Q: What are the two sequences?

A: The target is a nonstructural protein from an unclassified Microviridae virus, or possibly one domain of it: MILSVYSIRDCKSGFLRPSVDINDLVAIRAFSHAVVNSPDVLSSYCKDFDLYQIATFDDETGEISPIFPPAHIISGPDAFRQLAGSGGDV

The starting binder is an antibody Fv with heavy and light variable domains: VH: DVQLVESGGGLVQPGGSRKLSCAASGFTFDDYNMHWVRQAPEKGLEWVAYISDDSDLIYYADTVKGRFTISRDNPKNTLFLQMTSLRSEDTAMYYCARNKFDTFSGTFSMDVWGAGTTVTVSS VL: DIQLTQSPASLAVSLGQRVTISCRASESLDNMFGIQLQWYQQKPGQPPKLLIYAASNLESGVPARFSGSGSGTDFSLNIHPVEEDDIAMYFCQQSYQIPRTFGGGTKLEIK

In silico complex, binder last:
Amino acid sequence: MILSVYSIRDCKSGFLRPSVDINDLVAIRAFSHAVVNSPDVLSSYCKDFDLYQIATFDDETGEISPIFPPAHIISGPDAFRQLAGSGGDV
Amino acid sequence: DVQLVESGGGLVQPGGSRKLSCAASGFTFDDYNMHWVRQAPEKGLEWVAYISDDSDLIYYADTVKGRFTISRDNPKNTLFLQMTSLRSEDTAMYYCARNKFDTFSGTFSMDVWGAGTTVTVSS
Amino acid sequence: DIQLTQSPASLAVSLGQRVTISCRASESLDNMFGIQLQWYQQKPGQPPKLLIYAASNLESGVPARFSGSGSGTDFSLNIHPVEEDDIAMYFCQQSYQIPRTFGGGTKLEIK
């Protein structure tokens, strides 16, 4: 099965520890949940935590295939709005 | 030399008010989110409040919501906790704590704590 | 709210022995950022001190005889060999969500 490899990018520190999910929809839900429940993400050191796809991973062969430049998936603020149901679309 | 020093504790009657201060030194205070955490005598730790570095995000424990107000003065490197309508169950040692995000592990922690200031609510 | 259950509530061990303290979370503490579980040490008369973050990473200046493990809902703090300086309360803490919550604590004594 071909899985997708994601990383959250912090504008000050770069790409964080990668994670693996089956597709963008699952990854966006996981990212949005983390952002909503960890308010530090929106204000701590950078308000621009963004989700990127950086590779694919074949779970049968162990092959990692990079995606460069990394594919932007969703911004932190947009992910917050989608899950939290905030009172404003911006 | 990273240091947090709380002050403003003391004895207060039920229904009274008290404002705690936390003086920060040895780091760039306005880059860090901050917490208040309390500990009743001979009991565990209870998280009380959180404030972001720019004060845009503020959260409270349900036990203090509507009675306590967290704030900060970044030019003065000072964190505050304004307490009103104090109850006997608010008797505790109050700590300020610095929030840290570790980029390697992706984890939020309280990496620096002050020595605490005691608030005693007694008639 | 996430409940953290520590066990045991207290223990006494001989110098040089191994101690294992358990922390169980009411729901998984793994999120997309990482494992959101910390351990703190509180010596008598002192504030808490961060020992371990992300379940297994030692904070700077913490002796290598401390170690942490676990993911999901089950976590452990290990001390080996136990030294006299380790007499303290130990708390686990979750940073998975607001409100932040702590375990009830574990008191370590030397017999």

Numbering runs sequentially along each chain. All structures and outcomes here are computed predictions, untested by experiment.

Q: Where does the antibody sit?

A: Light CDR-L1 rests M32 and F33 on a hydrophobic patch that includes target I8, L16, F31, A34, V41 and F49. Nearby, target D40 forms hydrogen bonds with heavy Y50 and N99 and a salt bridge with light R100. Heavy CDR-H2 covers target P39 and L42, while CDR-H3 reaches from target V41 to S13.

Q: What comes of heavy L57->Y and N99->Y with light F33->L?

A: Predicted affinity is about level. Heavy Y57 trades target P39 for S43, and heavy Y99 keeps the hydrogen bond to target D40. Light L33 retains target I8 and gains a backbone hydrogen bond to R17, but leaves the rest of the patch. Gains may offset losses, and the start remains the running best.

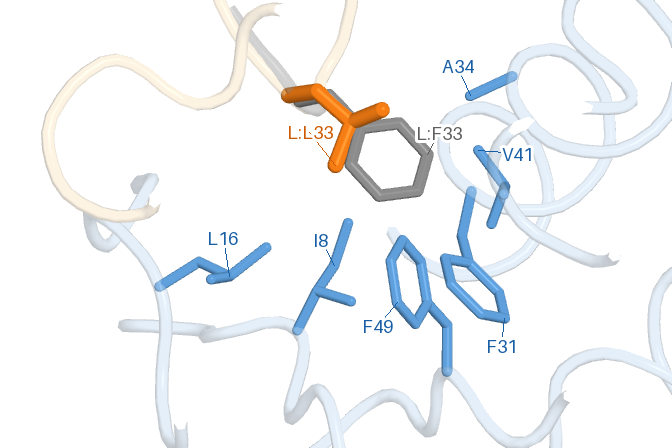
Light F33->L near target I8, L16, V41 and F49, with the old side chain gray, the new one orange and target residues blue. The close-ups each come from a single predicted structure, whose polar contacts are dashed; the description keeps to bonds found in a majority of the models.

Q: What about heavy S52->G with light G34->E?

A: The pair is expected to reduce affinity. Light E34 gains a salt bridge to target R17, and heavy G52 gives up a faint touch on target S43. Elsewhere, light R100 loses its salt bridge to target D40, and heavy CDR-H3 loses contact with target L16 and S13, possibly outweighing the gain. Neither mutation stays.

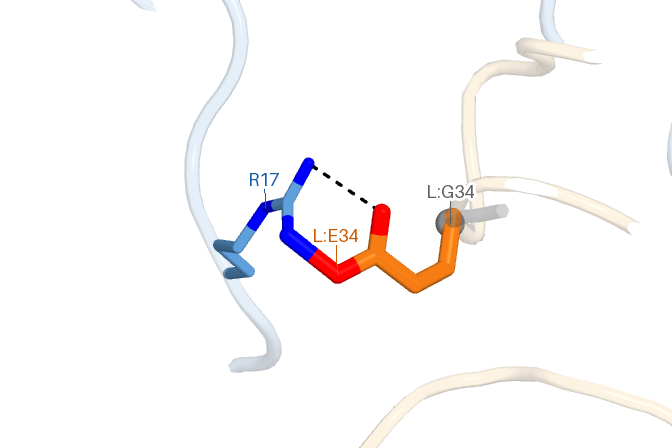
Light G34->E beside target R17.

Q: And heavy D53->S with F108->D?

A: Predicted affinity barely moves, so the start stands. Heavy position 53 was only grazing the target. Heavy D108 replaces a ring against target S38, D40 and V41 with a like charge near D40. That looks unfavorable, but heavy F101 picks up target D40 and V41 and heavy N33 bonds to D40, perhaps compensating.

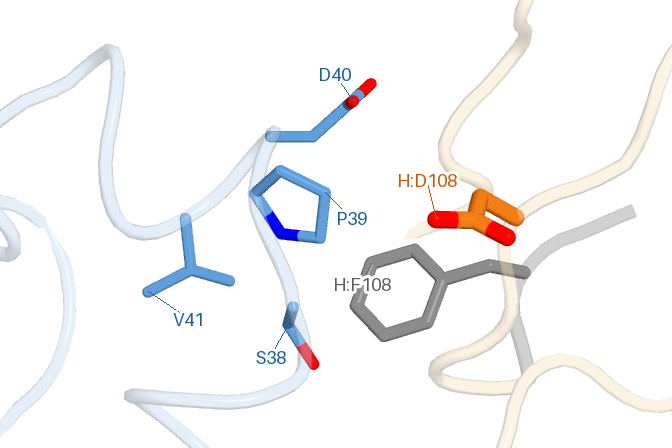
Heavy F108->D near target S38, D40 and V41.

Q: How do heavy D53->T and light I98->S fare?

A: Binding is predicted to be much the same. Heavy T53 makes no lasting contact, and light S98 lies against target P39 as isoleucine does. Both positions seem tolerant, but neither mutation is kept.

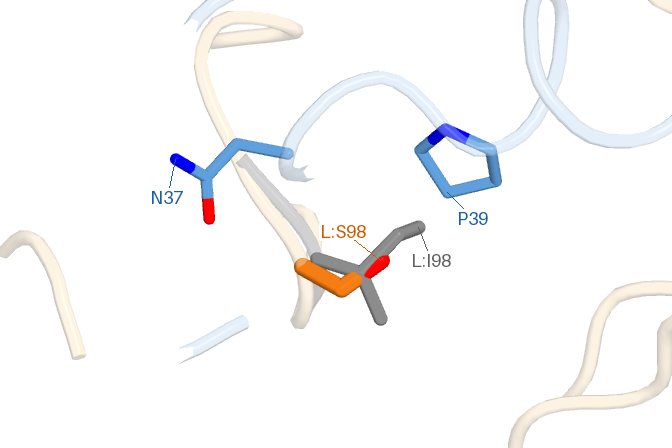
Light I98->S near target N37 and P39.

Q: What happens with heavy L57->F, S105->E and F108->W?

A: Predicted affinity rises sharply. In CDR-H2, heavy F57 leaves target P39 and spreads over L42, S43 and Y45. In CDR-H3, heavy E105 turns a glancing contact with target R17 into a salt bridge, while W108 covers target D40 and V41. Heavy D56 and T103 also gain hydrogen bonds to target Y45 and S13, respectively. Broader rings and complementary charge plausibly share the credit. This becomes the running best.

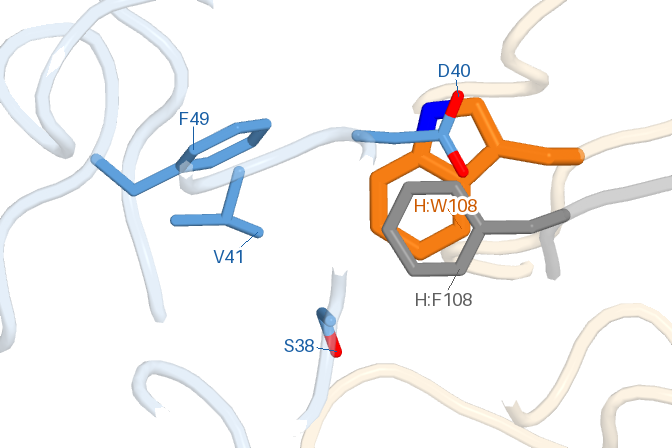
Heavy F108->W near target D40, V41 and F49.

Q: What do heavy Y50->F and T103->A do to that design?

A: They are predicted to impair binding severely and are dropped. Each removes a hydroxyl: heavy F50 cannot hydrogen-bond to target D40, and heavy A103 loses the bond to target S13. Neighboring heavy F104 also lets go of target R17. Either loss could be responsible.

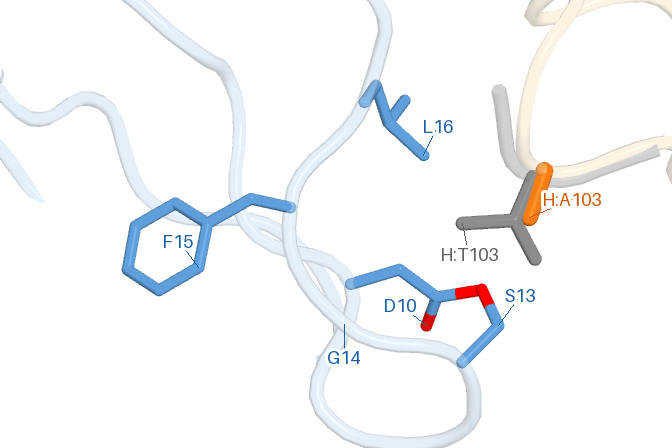
Heavy T103->A near target S13, G14 and L16.

Q: And heavy Y50->F with heavy S52->V and light Y96->F?

A: This is expected to be a much weaker binder, so it is set aside. Heavy F50 moves from target D40 to P39, heavy V52 just brushes P39, and light F96 rests on target H33. Heavy F57 loses target S43 and Y45. The mutation shared with the previous round suggests that the heavy Y50 hydroxyl matters, though it never changes alone.

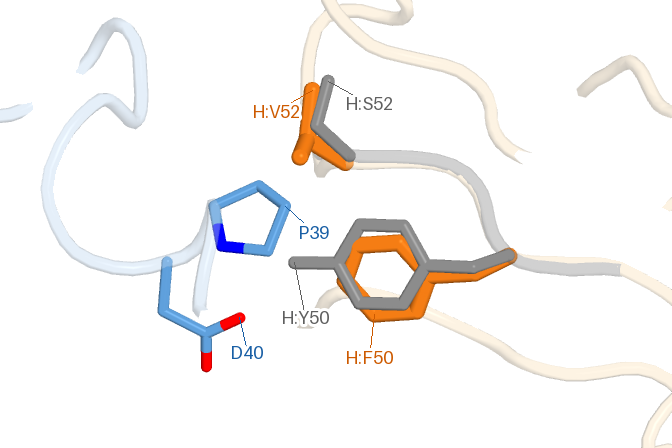
Heavy Y50->F and S52->V near target P39 and D40, with the old binder laid onto the new pose.

Q: What follows from heavy N99->V and S109->V?

A: They are expected to enhance affinity, and both join the running best. Heavy V99 gives up the hydrogen bond to target D40, and position 109 has no stable target contact before or after. The contacts do not explain the gain; the valines might help shape CDR-H3.

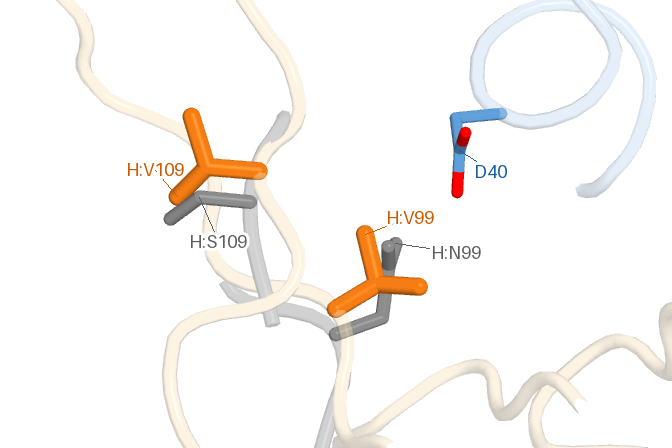
Heavy N99->V and S109->V, with target D40.

Q: How about light N31->S and F33->W?

A: Predicted affinity falls steeply, and both are discarded. Light S31 nearly loses target A34. Light W33 keeps most of the hydrophobic patch and hydrogen-bonds to the A34 backbone, but loses target V35, while heavy T103 loses its bond to target S13. The bulkier ring may displace its neighbors.

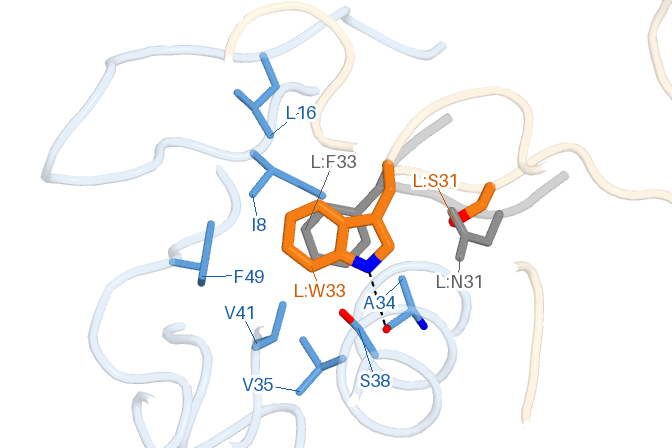
Light F33->W and N31->S near target I8, A34, V35 and F49.

Q: What of heavy D56->Y with light F33->I?

A: Binding is predicted to be greatly impaired, and neither carries forward. The mutations replace the aspartate bonded to target Y45 and the ring filling the hydrophobic patch. The resulting pose is too uncertain to show what the new side chains touch.

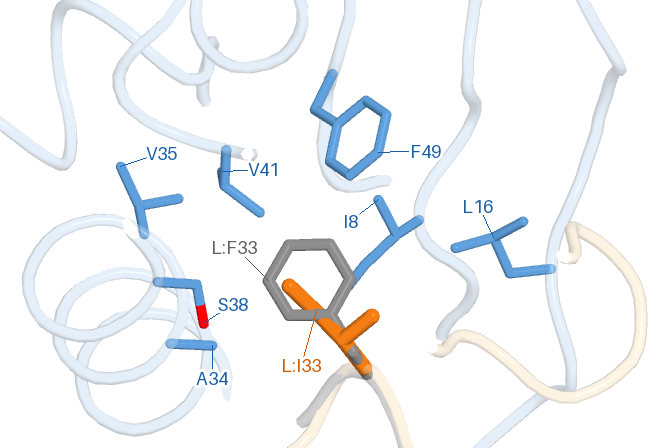
Light F33->I near target I8, L16, V41 and F49.

Q: And light F33->D with R100->L?

A: A far weaker binder is expected, again with no reliable pose. Light D33 brings charge to a position that faced hydrophobic target residues, and light L100 cannot keep the salt bridge to target D40. Either could be costly, and the running best stands.

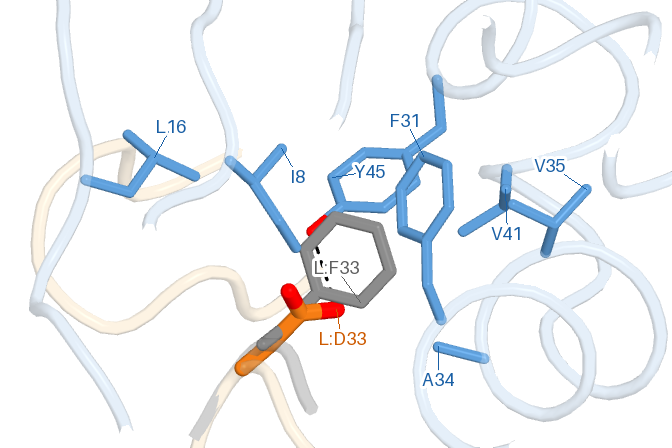
Light F33->D near target I8, L16, A34 and V41.

Q: What results from heavy F101->T and F104->W with light N31->D?

A: These are expected to reduce affinity greatly and are not kept. Heavy T101 loses the ring's contacts with target D10, L16 and F49. Heavy W104 moves to target L16, giving up its packing and backbone hydrogen bond with R17. Light D31 still touches target A34, so the loosened CDR-H3 seems the likelier cause.

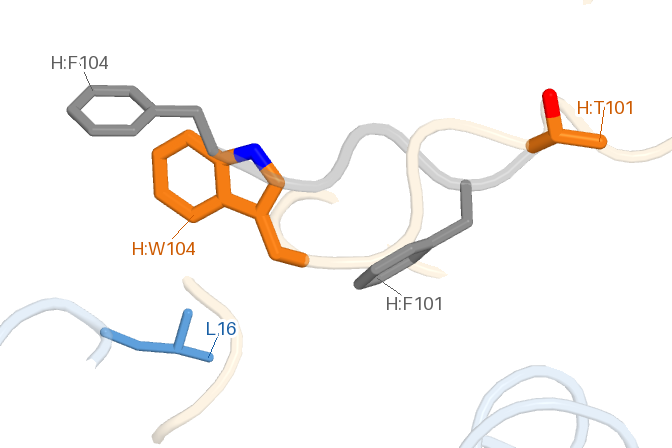
Heavy F104->W and F101->T near target L16, with the old binder laid onto the new pose.

Q: How do heavy Y59->W and D102->E turn out?

A: They are predicted to improve binding, giving a new running best. Heavy W59 keeps target P39 and extends to L42, a nonpolar surface suited to a larger ring. Heavy position 102 stays off the target. Heavy Y50 gains a hydrogen bond to target S43 and heavy F104 adds target L16 and P18, although heavy T103 loses its bond to target S13. The wider packing may explain the gain.

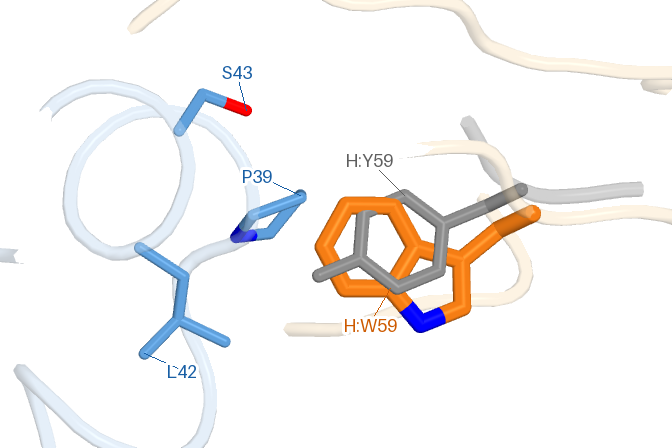
Heavy Y59->W near target P39, L42 and S43.

Q: What about heavy T103->V and F104->I with light Y96->W?

A: Predicted affinity falls a long way, so none stays. Heavy V103 still touches target S13. Heavy I104 keeps the backbone bond to target R17 but no longer lies against L16, R17 and P18. Light W96 adds target N37 but loses the hydrogen bond to H33. With the earlier tryptophan at heavy 104, this hints that phenylalanine fits there particularly well.

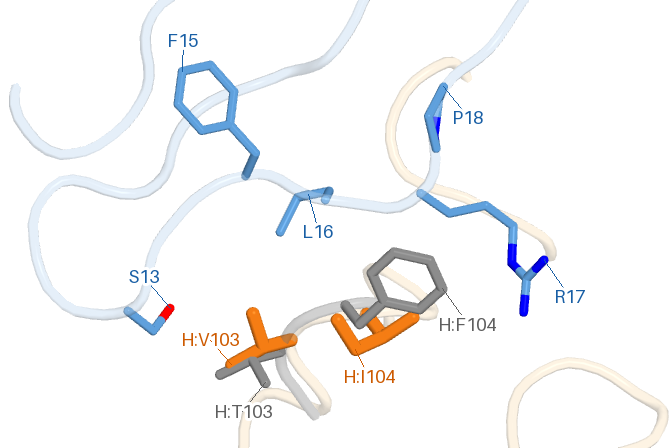
Heavy F104->I and T103->V near target S13, L16, R17 and P18.

Q: And heavy F57->W with light N31->D and F33->L?

A: The running best holds, as this is expected to be a much weaker binder. Heavy W57 keeps its contacts and adds a hydrogen bond to the target L42 backbone, and light D31 stays on target A34. Light L33 retains only target I8 and A34. An underfilled patch is plausible, but leucine was tolerated in the opening round, so context or the other mutations probably matter.

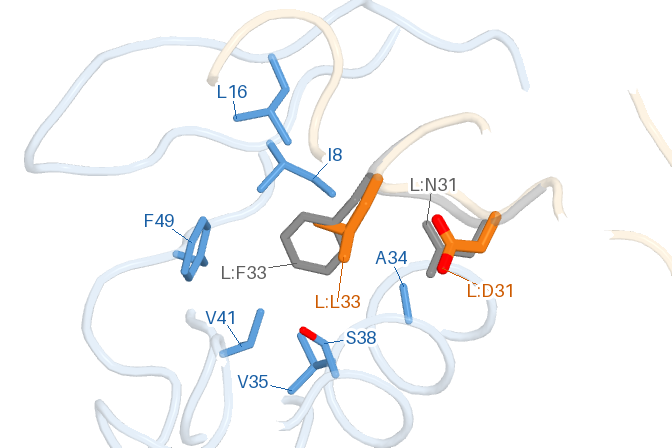
Light F33->L and N31->D near target I8, A34, V41 and F49.

Q: What do heavy F57->Y and W108->H bring?

A: They are predicted to impair binding badly and are left out. Heavy Y57 slides off target L42 and Y45 toward S44. The smaller heavy H108 keeps target V41 and reaches Y45, but loses S38, D40 and F49. The antibody shifts, and heavy N33 and Y50 lose their hydrogen bonds to target D40, which may account for the drop.

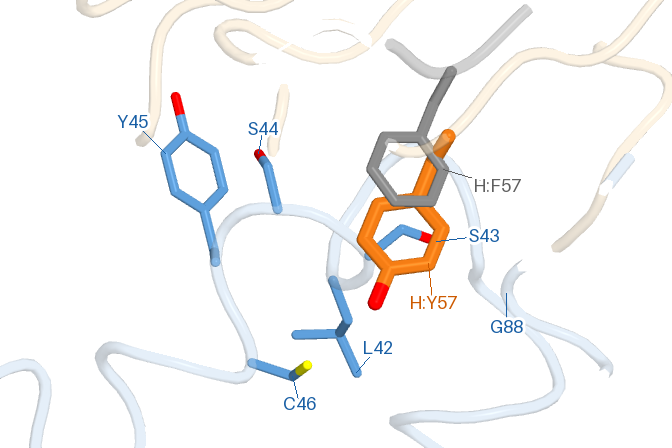
Heavy F57->Y near target L42, S43, S44 and Y45.

Q: And heavy W108->D with light M32->F and F33->L?

A: Predicted affinity falls heavily, and these are dropped too. Heavy D108 swaps broad packing for a like charge near target D40. Light F32 reaches target S19 and L51 but leaves Y6 and A27, while light L33 holds only target V41 and F49. The binder repositions, breaking heavy Y50's bonds to target D40 and S43. Heavy D108 and light L33 were each tolerated earlier, so the combination or the changed surroundings may be at fault.

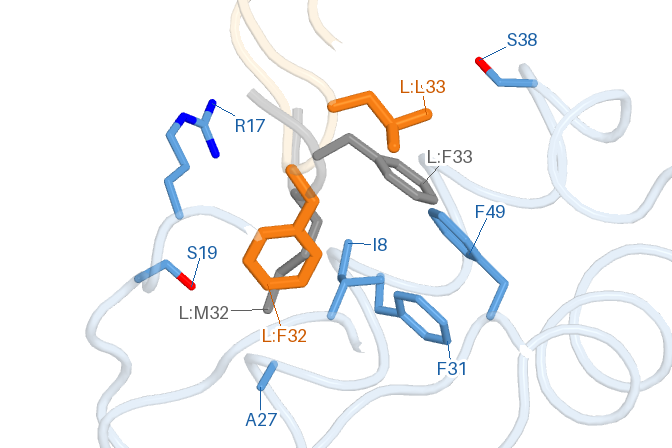
Light M32->F and F33->L near target I8, S19, F31 and F49.

Q: Which design is best overall?

A: It carries heavy L57->F, Y59->W, N99->V, D102->E, S105->E, F108->W and S109->V, with the light chain unchanged. Its modelled interface is confident, and it is expected to be a far stronger binder than the start: VH: DVQLVESGGGLVQPGGSRKLSCAASGFTFDDYNMHWVRQAPEKGLEWVAYISDDSDFIWYADTVKGRFTISRDNPKNTLFLQMTSLRSEDTAMYYCARVKFETFEGTWVMDVWGAGTTVTVSS VL: DIQLTQSPASLAVSLGQRVTISCRASESLDNMFGIQLQWYQQKPGQPPKLLIYAASNLESGVPARFSGSGSGTDFSLNIHPVEEDDIAMYFCQQSYQIPRTFGGGTKLEIK

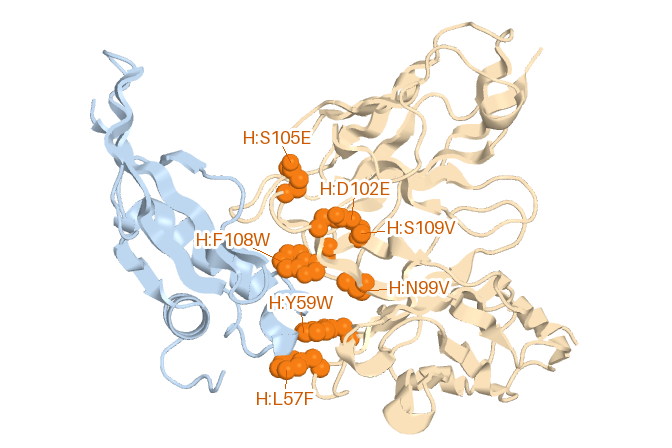
The whole final complex, with the target pale blue, the binder pale orange and side chains that differ from the start as orange spheres.

Q: What does this target want from a binder?

A: The predictions favor hydrophobic cover around a few polar anchors, though combined mutations make individual credit an inference. Light M32 and F33 fill the patch around target I8, A34 and V41. Heavy F101, F104 and W108 lay rings across target L16, P18, V41 and F49, while heavy F57 and W59 cover target P39, L42 and Y45.

Target D40 favors the heavy Y50 hydroxyl and the positive charge of light R100, but can spare heavy N99. Target R17 suits an acid at heavy 105. Heavy D56 and light Y96 supply hydrogen bonds to target Y45 and H33, respectively, and heavy T103 sits against target S13.

The predictions argue against stripping those anchors, shrinking the CDR-H3 rings of the improved design, or replacing light F33, where no alternative appears in a gain. They also discourage trusting a new hydrogen bond or salt bridge when established contacts are lost alongside it.